Student: The target is a Bacillales cAMP-binding domain, of the kind found in CRP or protein kinase regulatory subunits: MNEQQYTWKNIINSGYGKRIDVNKNTVLFRQGEIGQGFYYLEKGEVRISLLSNQGSERDIDYVMPGDLLGEQGFNHNPYFTTASSTIPSTLYFFSKKDFDLLCVDIPEAANMLMNSLIVKVRLLAETTSILNAPADYRLAHLLYKLHLRENDFKVKLSQVSLARFIGTSRVTVYKIINQWKAEEMIYYDQGYIHFLDITKLKYFLDNALYSSSK

The starting design is a 92-residue minibinder: SDDDLPPDDKPKKKKRRKKLSLKLYKKAKKKLKKLQDIVDDGGENELKNGTEASQEVIEVLDEIQNGDIDPMLSIGFLLDLAGDLQKFIAKH

A model of the two together, with the target as the first chain:
């Protein structure tokens, strides 16, 4: 087959990677462990978190089917995050050795890993660039980025998870969410955020005192 | 370091791209060193200076994404960036 375009789905269907099935709340790797490779998530959902230096938990990412996780383990670096499944999940593991062999057969795999890392490093850098912003700006930024990722949006994150993600209290998130519901920007139902008017959220981000050089 | 970069087995264009990606790597590493020093300082400007350095990383990522850079070279560099950014988040 002379296909010019590869996906991770096509790669695992060709027999690469070691399949791993896990139940809900299974830890895949812990912060501080030395990694031996990375994972492709075929089904399920994985939470990426870290413990701050003060011992509080921060959420860094929620990995959806089609995406990679644990790329830091590719180069035998310690993981700086903990990964755990939030629902039953199917993953495929690629050791460094297996990935090197894959790249001989499918040279595009190196570009695919690089592109995944660019996306993830950008998300980390964007997160760090607004750490000193007010909580409502950080929440708006998170929700807008999730909207762009999902394209037609229903955010499946609890208020506790949102608080962990932006580094604030659940009470603060509750107050912000209620204000935005009253302003008809969002609709919140049983852990799902629906955007009633995404343009209002974008306007807030573009015109917040923090985000501009005003 | 520079010696860890894969050898260039292609003509002049590949050598120029390898040299450019080394320059980008050193630029980003210098900015992340500034970030680390800011965190170690522990001063009241720590968050402001760190957030500014992180924005400069985003600009470097745009240059990498738009450049014609060897993917294996970029993977190592991107892993270093990810680790340093995660350390900054852990401190704040």
């Amino acid at each position: 087959m002379n296909e010019q375009q590869y996906t991770w789905k096509n790669i695992i269907n060709s027999g690469y990677g070691k399949r791993i099935d896990v139940n809900k709340n299974t830890v895949l790797f812990r912060q501080g462990e030395i990694g031996q490779g990375f994972y492709y998530l075929e089904k399920g959902e994985v939470r990426i978190s870290l413990l701050s230096n003060q011992g509080s938990e921060r959420d860094i990412d929620y990995v959806m089917p089609g995406d990679l996780l644990g790329e830091q383990g590719f180069n035998h670096n310690p993981y700086f995050t903990t990964a755990s499944s939030t629902i039953p999940s199917t993953l495929y593991f690629f050791s460094k050795k297996d990935f090197d062999l894959l790249c001989v057969d499918i040279p595009e795999a190196a570009n695919m890993l690089m592109n995944s890392l660019i996306v993830k490093v950008r998300l980390l850098a964007e997160t760090t660039s607004i750490l000193n912003a007010p909580a409502d700006y950080r929440l708006a930024h998170l929700l807008y980025k999730l909207h762009l990722r999902e394209n037609d949006f229903k955010v499946k994150l609890s208020q506790v998870s949102l608080a962990r993600f932006i580094g604030t209290s659940r009470v603060t998130v509750y107050k912000i969410i209620n204000q935005w519901k009253a302003e008809e920007m969002i609709y919140y139902d049983q852990g799902y955020i629906h955007f009633l008017d995404i343009t209002k959220l974008k306007y807030f981000l573009d015109n917040a005192l923090y985000s501009s050089s005003k | 370091s520079d010696d860890d970069l894969p050898p260039d087995d292609k003509p002049k264009k590949k050598k120029r791209r390898k040299k450019l990606s080394l320059k980008l790597y050193k630029k980003a590493k210098k900015k992340l060193k500034k970030l680390q020093d800011i965190v170690d300082d522990g001063g009241e400007n720590e968050l402001k200076n760190g957030t500014e350095a992180s924005q400069e990383v985003i600009e470097v990522l745009d240059e990498i994404q738009n450049g014609d850079i060897d993917p294996m070279l970029s993977i190592g560099f991107l892993l270093d960036l990810a680790g340093d950014l995660q350390k900054f988040i852990a401190k704040h």

Where do they meet?

Tutor: Binder helices 2 and 3 lie along a largely hydrophobic helical stretch of the target, from A110 to I130. Binder D62 pairs with target R122, and the end of helix 3 reaches target F80 and L50. All structures and binding effects here are computed, not measured.

Student: Round 1 tries L61P, L78F and L85K. These leucines sit against target V121 and R122; L117, I118 and V121; and L124, A125 and T128, respectively. What happens?

Tutor: The variant is expected to be a far weaker binder than the start, and cannot be placed reliably on the target. Proline may disrupt helix 2 and lysine may bury a charge, but the effects are inseparable.

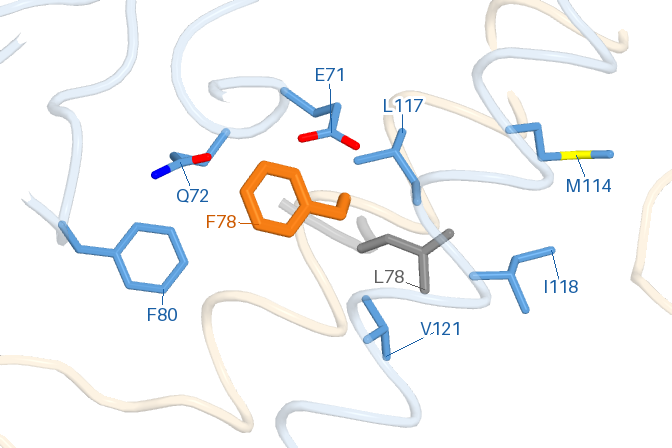
Binder edit L78F, old side chain gray and new orange, with target L117, I118 and V121 in blue. In every panel, a dashed line is a polar contact in that particular model; a bond that most other predictions lack is treated as absent in the text.

Student: What about Q55R and A90R? Q55 grazes target S129, and A90 shares a backbone hydrogen bond with target N53.

Tutor: Predicted binding is about unchanged, so the start stays. R55 hydrogen-bonds to target S129 and Y210, while R90 keeps the backbone bond and adds target L50 and S52. Immobilizing and desolvating the arginines may offset those gains.

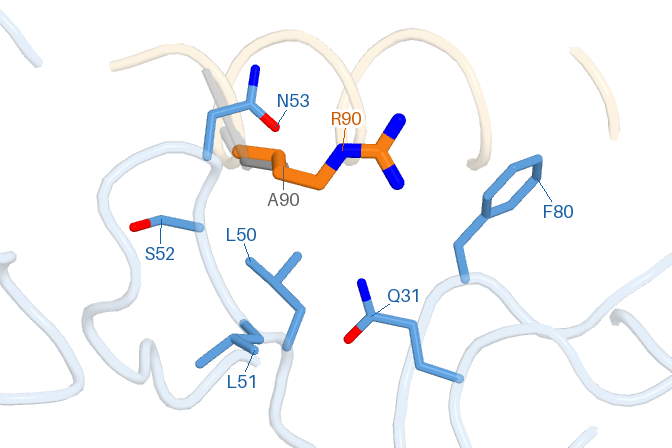
A90R with target L50, S52 and N53.

Student: Round 3 pairs T51L with L78F. T51 touches target S129 and N132, and L78 the patch around target I118.

Tutor: A weaker binder than the start is expected. L51 only skims target S129 and I130, and F78 trades target V121 for M114. Either larger side chain may fit poorly.

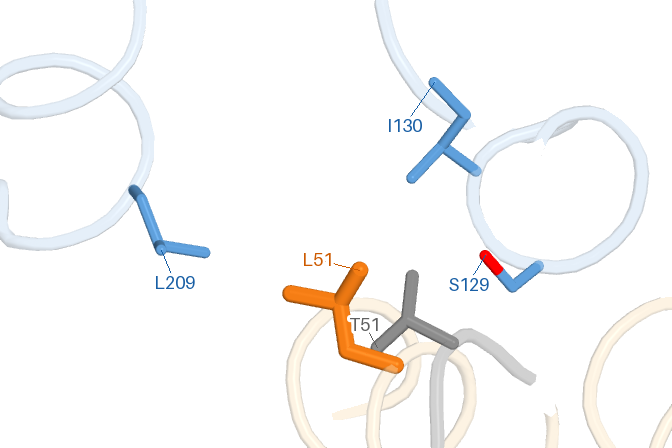
T51L with target S129, I130 and L209, the old binder overlaid on the new pose.

Student: And I69V with G76D? Neither I69, in a loop, nor G76, in helix 3, touches the target consistently.

Tutor: This is expected to be a stronger binder, and it becomes the running best. V69 still lacks a steady partner, while D76 hydrogen-bonds to target N75. That polar contact may help, though neither edit is tested alone.

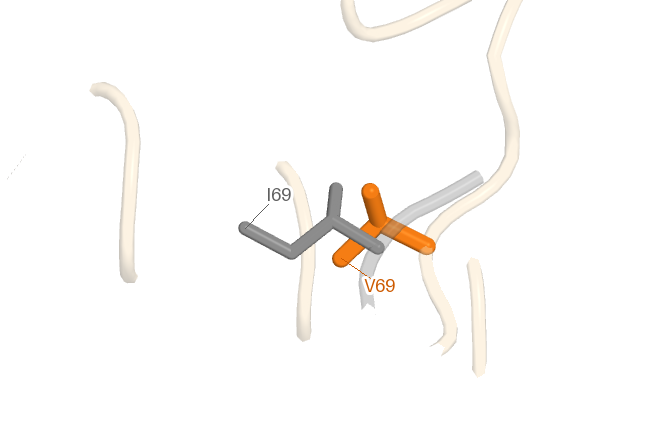
I69V, with no target residue near enough to draw.

Student: Round 5 brings V39T, P71W and A90I. V39 has no regular contact, P71 rests on target A110, N111 and M114, and A90 bonds to target N53.

Tutor: We expect a weaker binder than the running best. T39 stays unengaged, W71 meets target F99, C103 and A110, and I90 loses the backbone bond. Bulk at either end of helix 3 may unseat it, since binder Q86 and K87 also leave target F80.

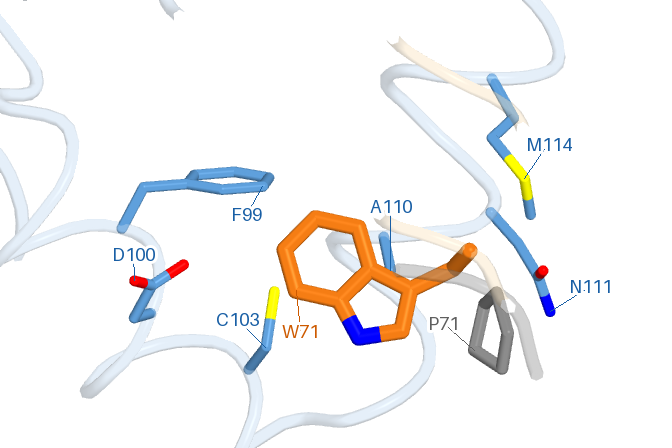
P71W with target F99, C103 and A110.

Student: How about L35T, I64L and I75V? L35 brushes target T128, I64 brushes target M114 and I118, and I75 nestles among target F74, L113, M114 and L117.

Tutor: That set is expected to be a weaker binder. T35 has no lasting contact, L64 only grazes target I118, and V75 no longer reaches target F74. The shorter valine may underfill that hydrophobic pocket, though the other edits could contribute.

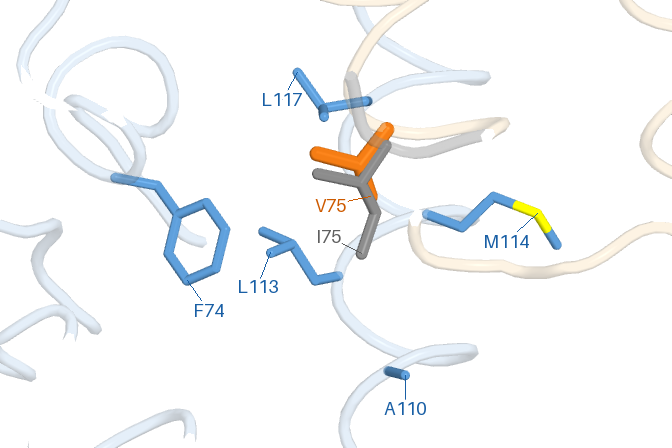
I75V with target F74, L113, M114 and L117.

Student: Round 7 tries L85H and A90N. L85 covers target L124, A125 and T128, and A90 has its bond to target N53.

Tutor: A stronger binder is expected, so both edits carry forward. H85 stays against target L124 and hydrogen-bonds to T128, while N90 exchanges the backbone bond for contact with target L50. Histidine may suit the threonine's hydroxyl, but the gain could equally come from N90.

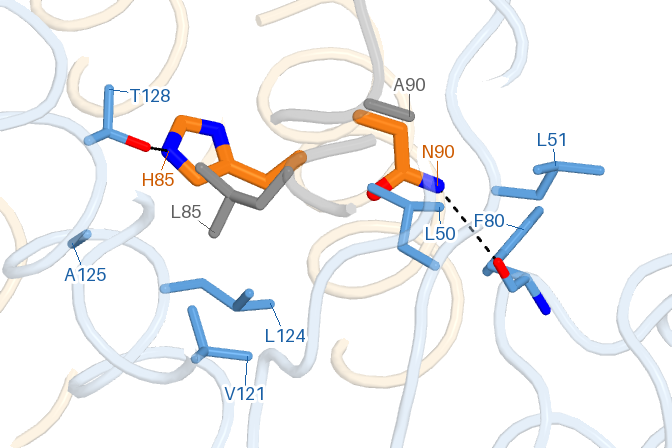
L85H and A90N with target L50, L124 and T128.

Student: What of D62N and L79F? D62 forms the salt bridge with target R122, and L79 lies among target E71, Q72, F74, N75 and L117.

Tutor: This is expected to be a far weaker binder. N62 keeps only a hydrogen bond to that arginine, and F79 reaches toward target F38 and L113. The pose shifts, and binder L35 loses its contacts. Lost charge pairing, an oversized ring, or both could be responsible.

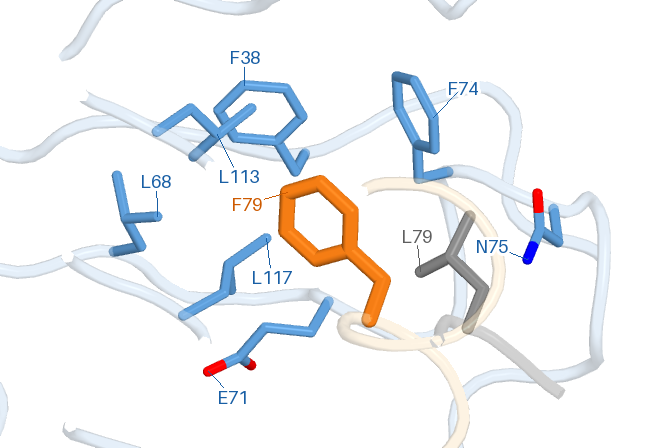
L79F with target F38, E71, F74, L113 and L117.

Student: Round 9 combines E46V, D76I and A82Q. E46 hydrogen-bonds to target N132 and D76 to target N75, while A82 lightly touches target Q72, V121 and L124.

Tutor: It should be a comparable binder, by prediction, so the running best stands. V46 and I76 keep their neighbors without the hydrogen bonds, and Q82 gains one to target Q72. Either the changes cancel or these bonds matter little.

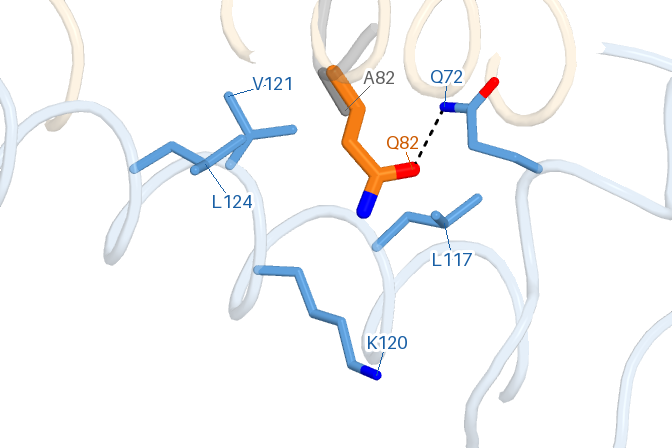
A82Q with target Q72, V121 and L124.

Student: Next come G50S, H85L and Q86L. G50 grazes target S129, H85 meets target L124 and T128, and Q86 leans on target F80.

Tutor: The result is expected to be a stronger binder and becomes the running best. S50 hydrogen-bonds to the backbone of target S129, L85 regains target A125, and L86 covers target F80, T81 and L124. Broader hydrophobic burial and the new bond are both plausible reasons.

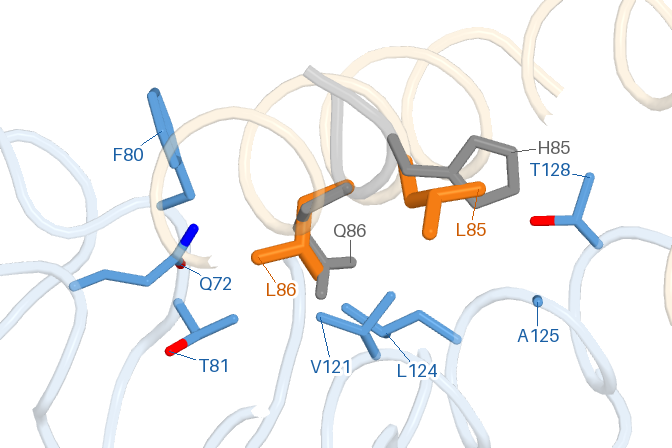
Q86L and H85L with target F80, T81, L124 and A125.

Student: Round 11 makes E44D and E46V. E44, in a loop, just reaches target S212, and E46 bonds to target N132.

Tutor: Here a weaker binder is expected. D44 has no stable contact, and V46 only brushes that asparagine. Since round 9 includes E46V without a net cost, the lost bond doesn't clearly explain this.

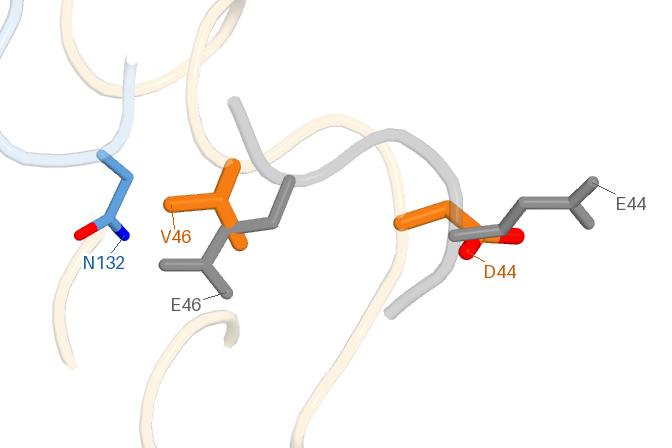
E46V and E44D with target N132, the old binder overlaid on the new pose.

Student: And E44I with L85F? E44 skims target S212, and L85 again sits on target L124, A125 and T128.

Tutor: Expected binding is much the same, and neither edit is kept. I44 grazes target S213, while F85 retains leucine's partners and adds target V121. This patch seems to have room for a ring.

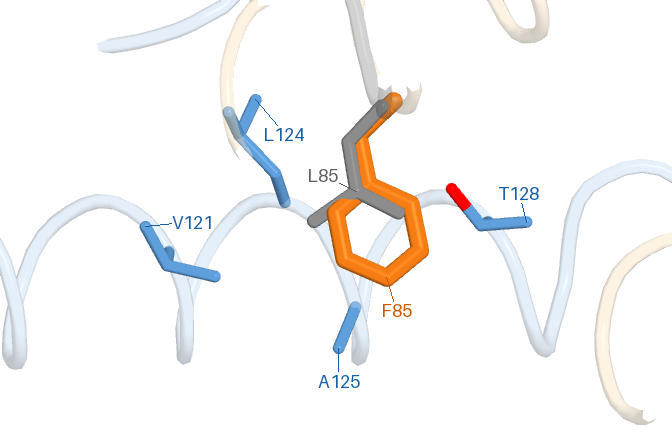
L85F with target V121, L124, A125 and T128.

Student: Round 13 pairs E46V with M72R. E46 bonds to target N132, and M72 lies against target F99 and A110.

Tutor: An equally strong binder, roughly, is expected, so the running best stays. V46 loses the bond. R72 keeps methionine's contacts and forms a salt bridge with target D100, but repulsion from nearby target K96 may cancel the benefit.

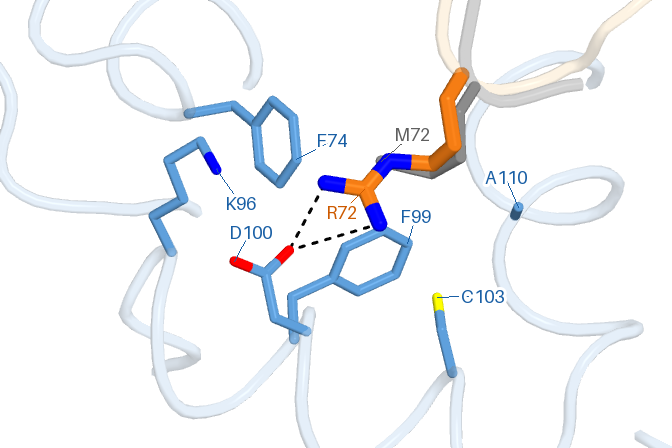
M72R with target K96, F99, D100 and A110.

Student: What about L35E and V39Q in helix 1? L35 now rests on target A125, T128 and S129, while V39 touches target T128 and bonds through its backbone to target N132.

Tutor: The pair is expected to give a far weaker binder. Neither new residue holds a contact, and binder L47 leaves target Y137 and L209. Polar side chains probably favor water over this surface, loosening helix 1.

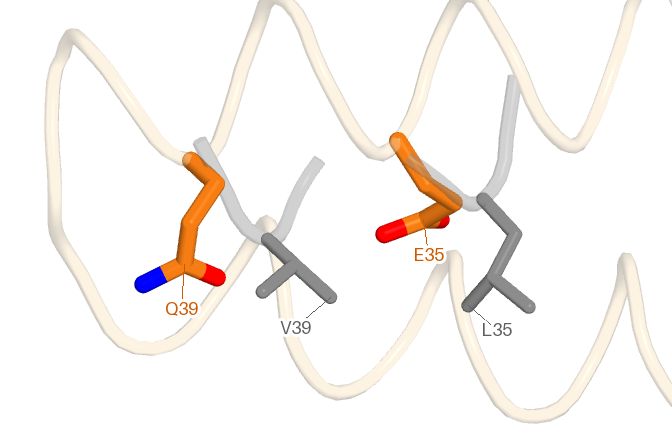
L35E and V39Q, the old binder overlaid on the new pose, with no target residue near enough to draw.

Student: Round 15 tries L35N, N45Y and L85Q. Both leucines touch target A125 and T128, and N45 brushes target S212 and S213.

Tutor: This too is expected to be a far weaker binder. N35 and Y45 make no steady contact, and Q85 keeps only target L124. Stripping hydrophobic cover from the leucines' shared patch is a likely cause, though no edit is isolated.

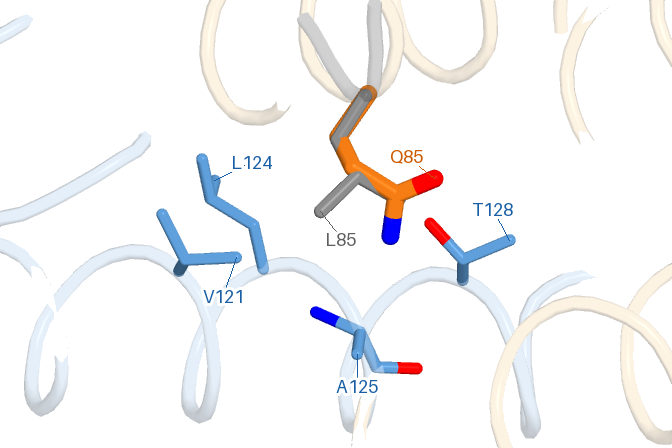
L85Q with target V121, L124, A125 and T128.

Student: Which design comes out best overall?

Tutor: The one from round 10, expected to be a far stronger binder than the start. It carries G50S, I69V, G76D, Q86L and A90N, with leucine back at 85: SDDDLPPDDKPKKKKRRKKLSLKLYKKAKKKLKKLQDIVDDGGENELKNSTEASQEVIEVLDEIQNGDVDPMLSIDFLLDLAGDLLKFINKH

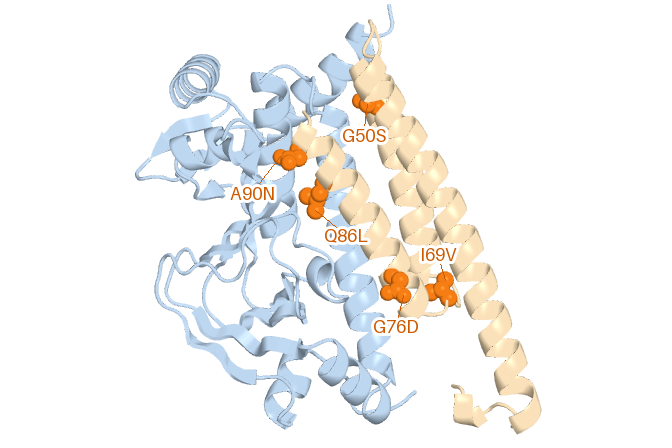
The final complex, target pale blue and binder pale orange, with side chains that differ from the start as orange spheres.

Student: So what does this target want from a binder?

Tutor: The predictions favor aliphatic side chains along the target helix from L113 to T128, supplied by binder L35, V39, L61, I75, L78, L79 and L85, with L86 against target F80 and I89 against target L50. Around that core, they favor an acid at binder 62 facing target R122, and designs with a small hydrogen-bonding residue at binder 50. Binder position 85 also accommodates histidine or phenylalanine, while extra arginines at the rim bring no clear gain.

Because the edits come in groups, the cautions are tentative. On the binder, the predictions disfavor proline within helix 2, aromatic bulk at 71, 78 or 79, a shorter side chain at 75, lysine or glutamine at 85, and polar residues at 35 and 39.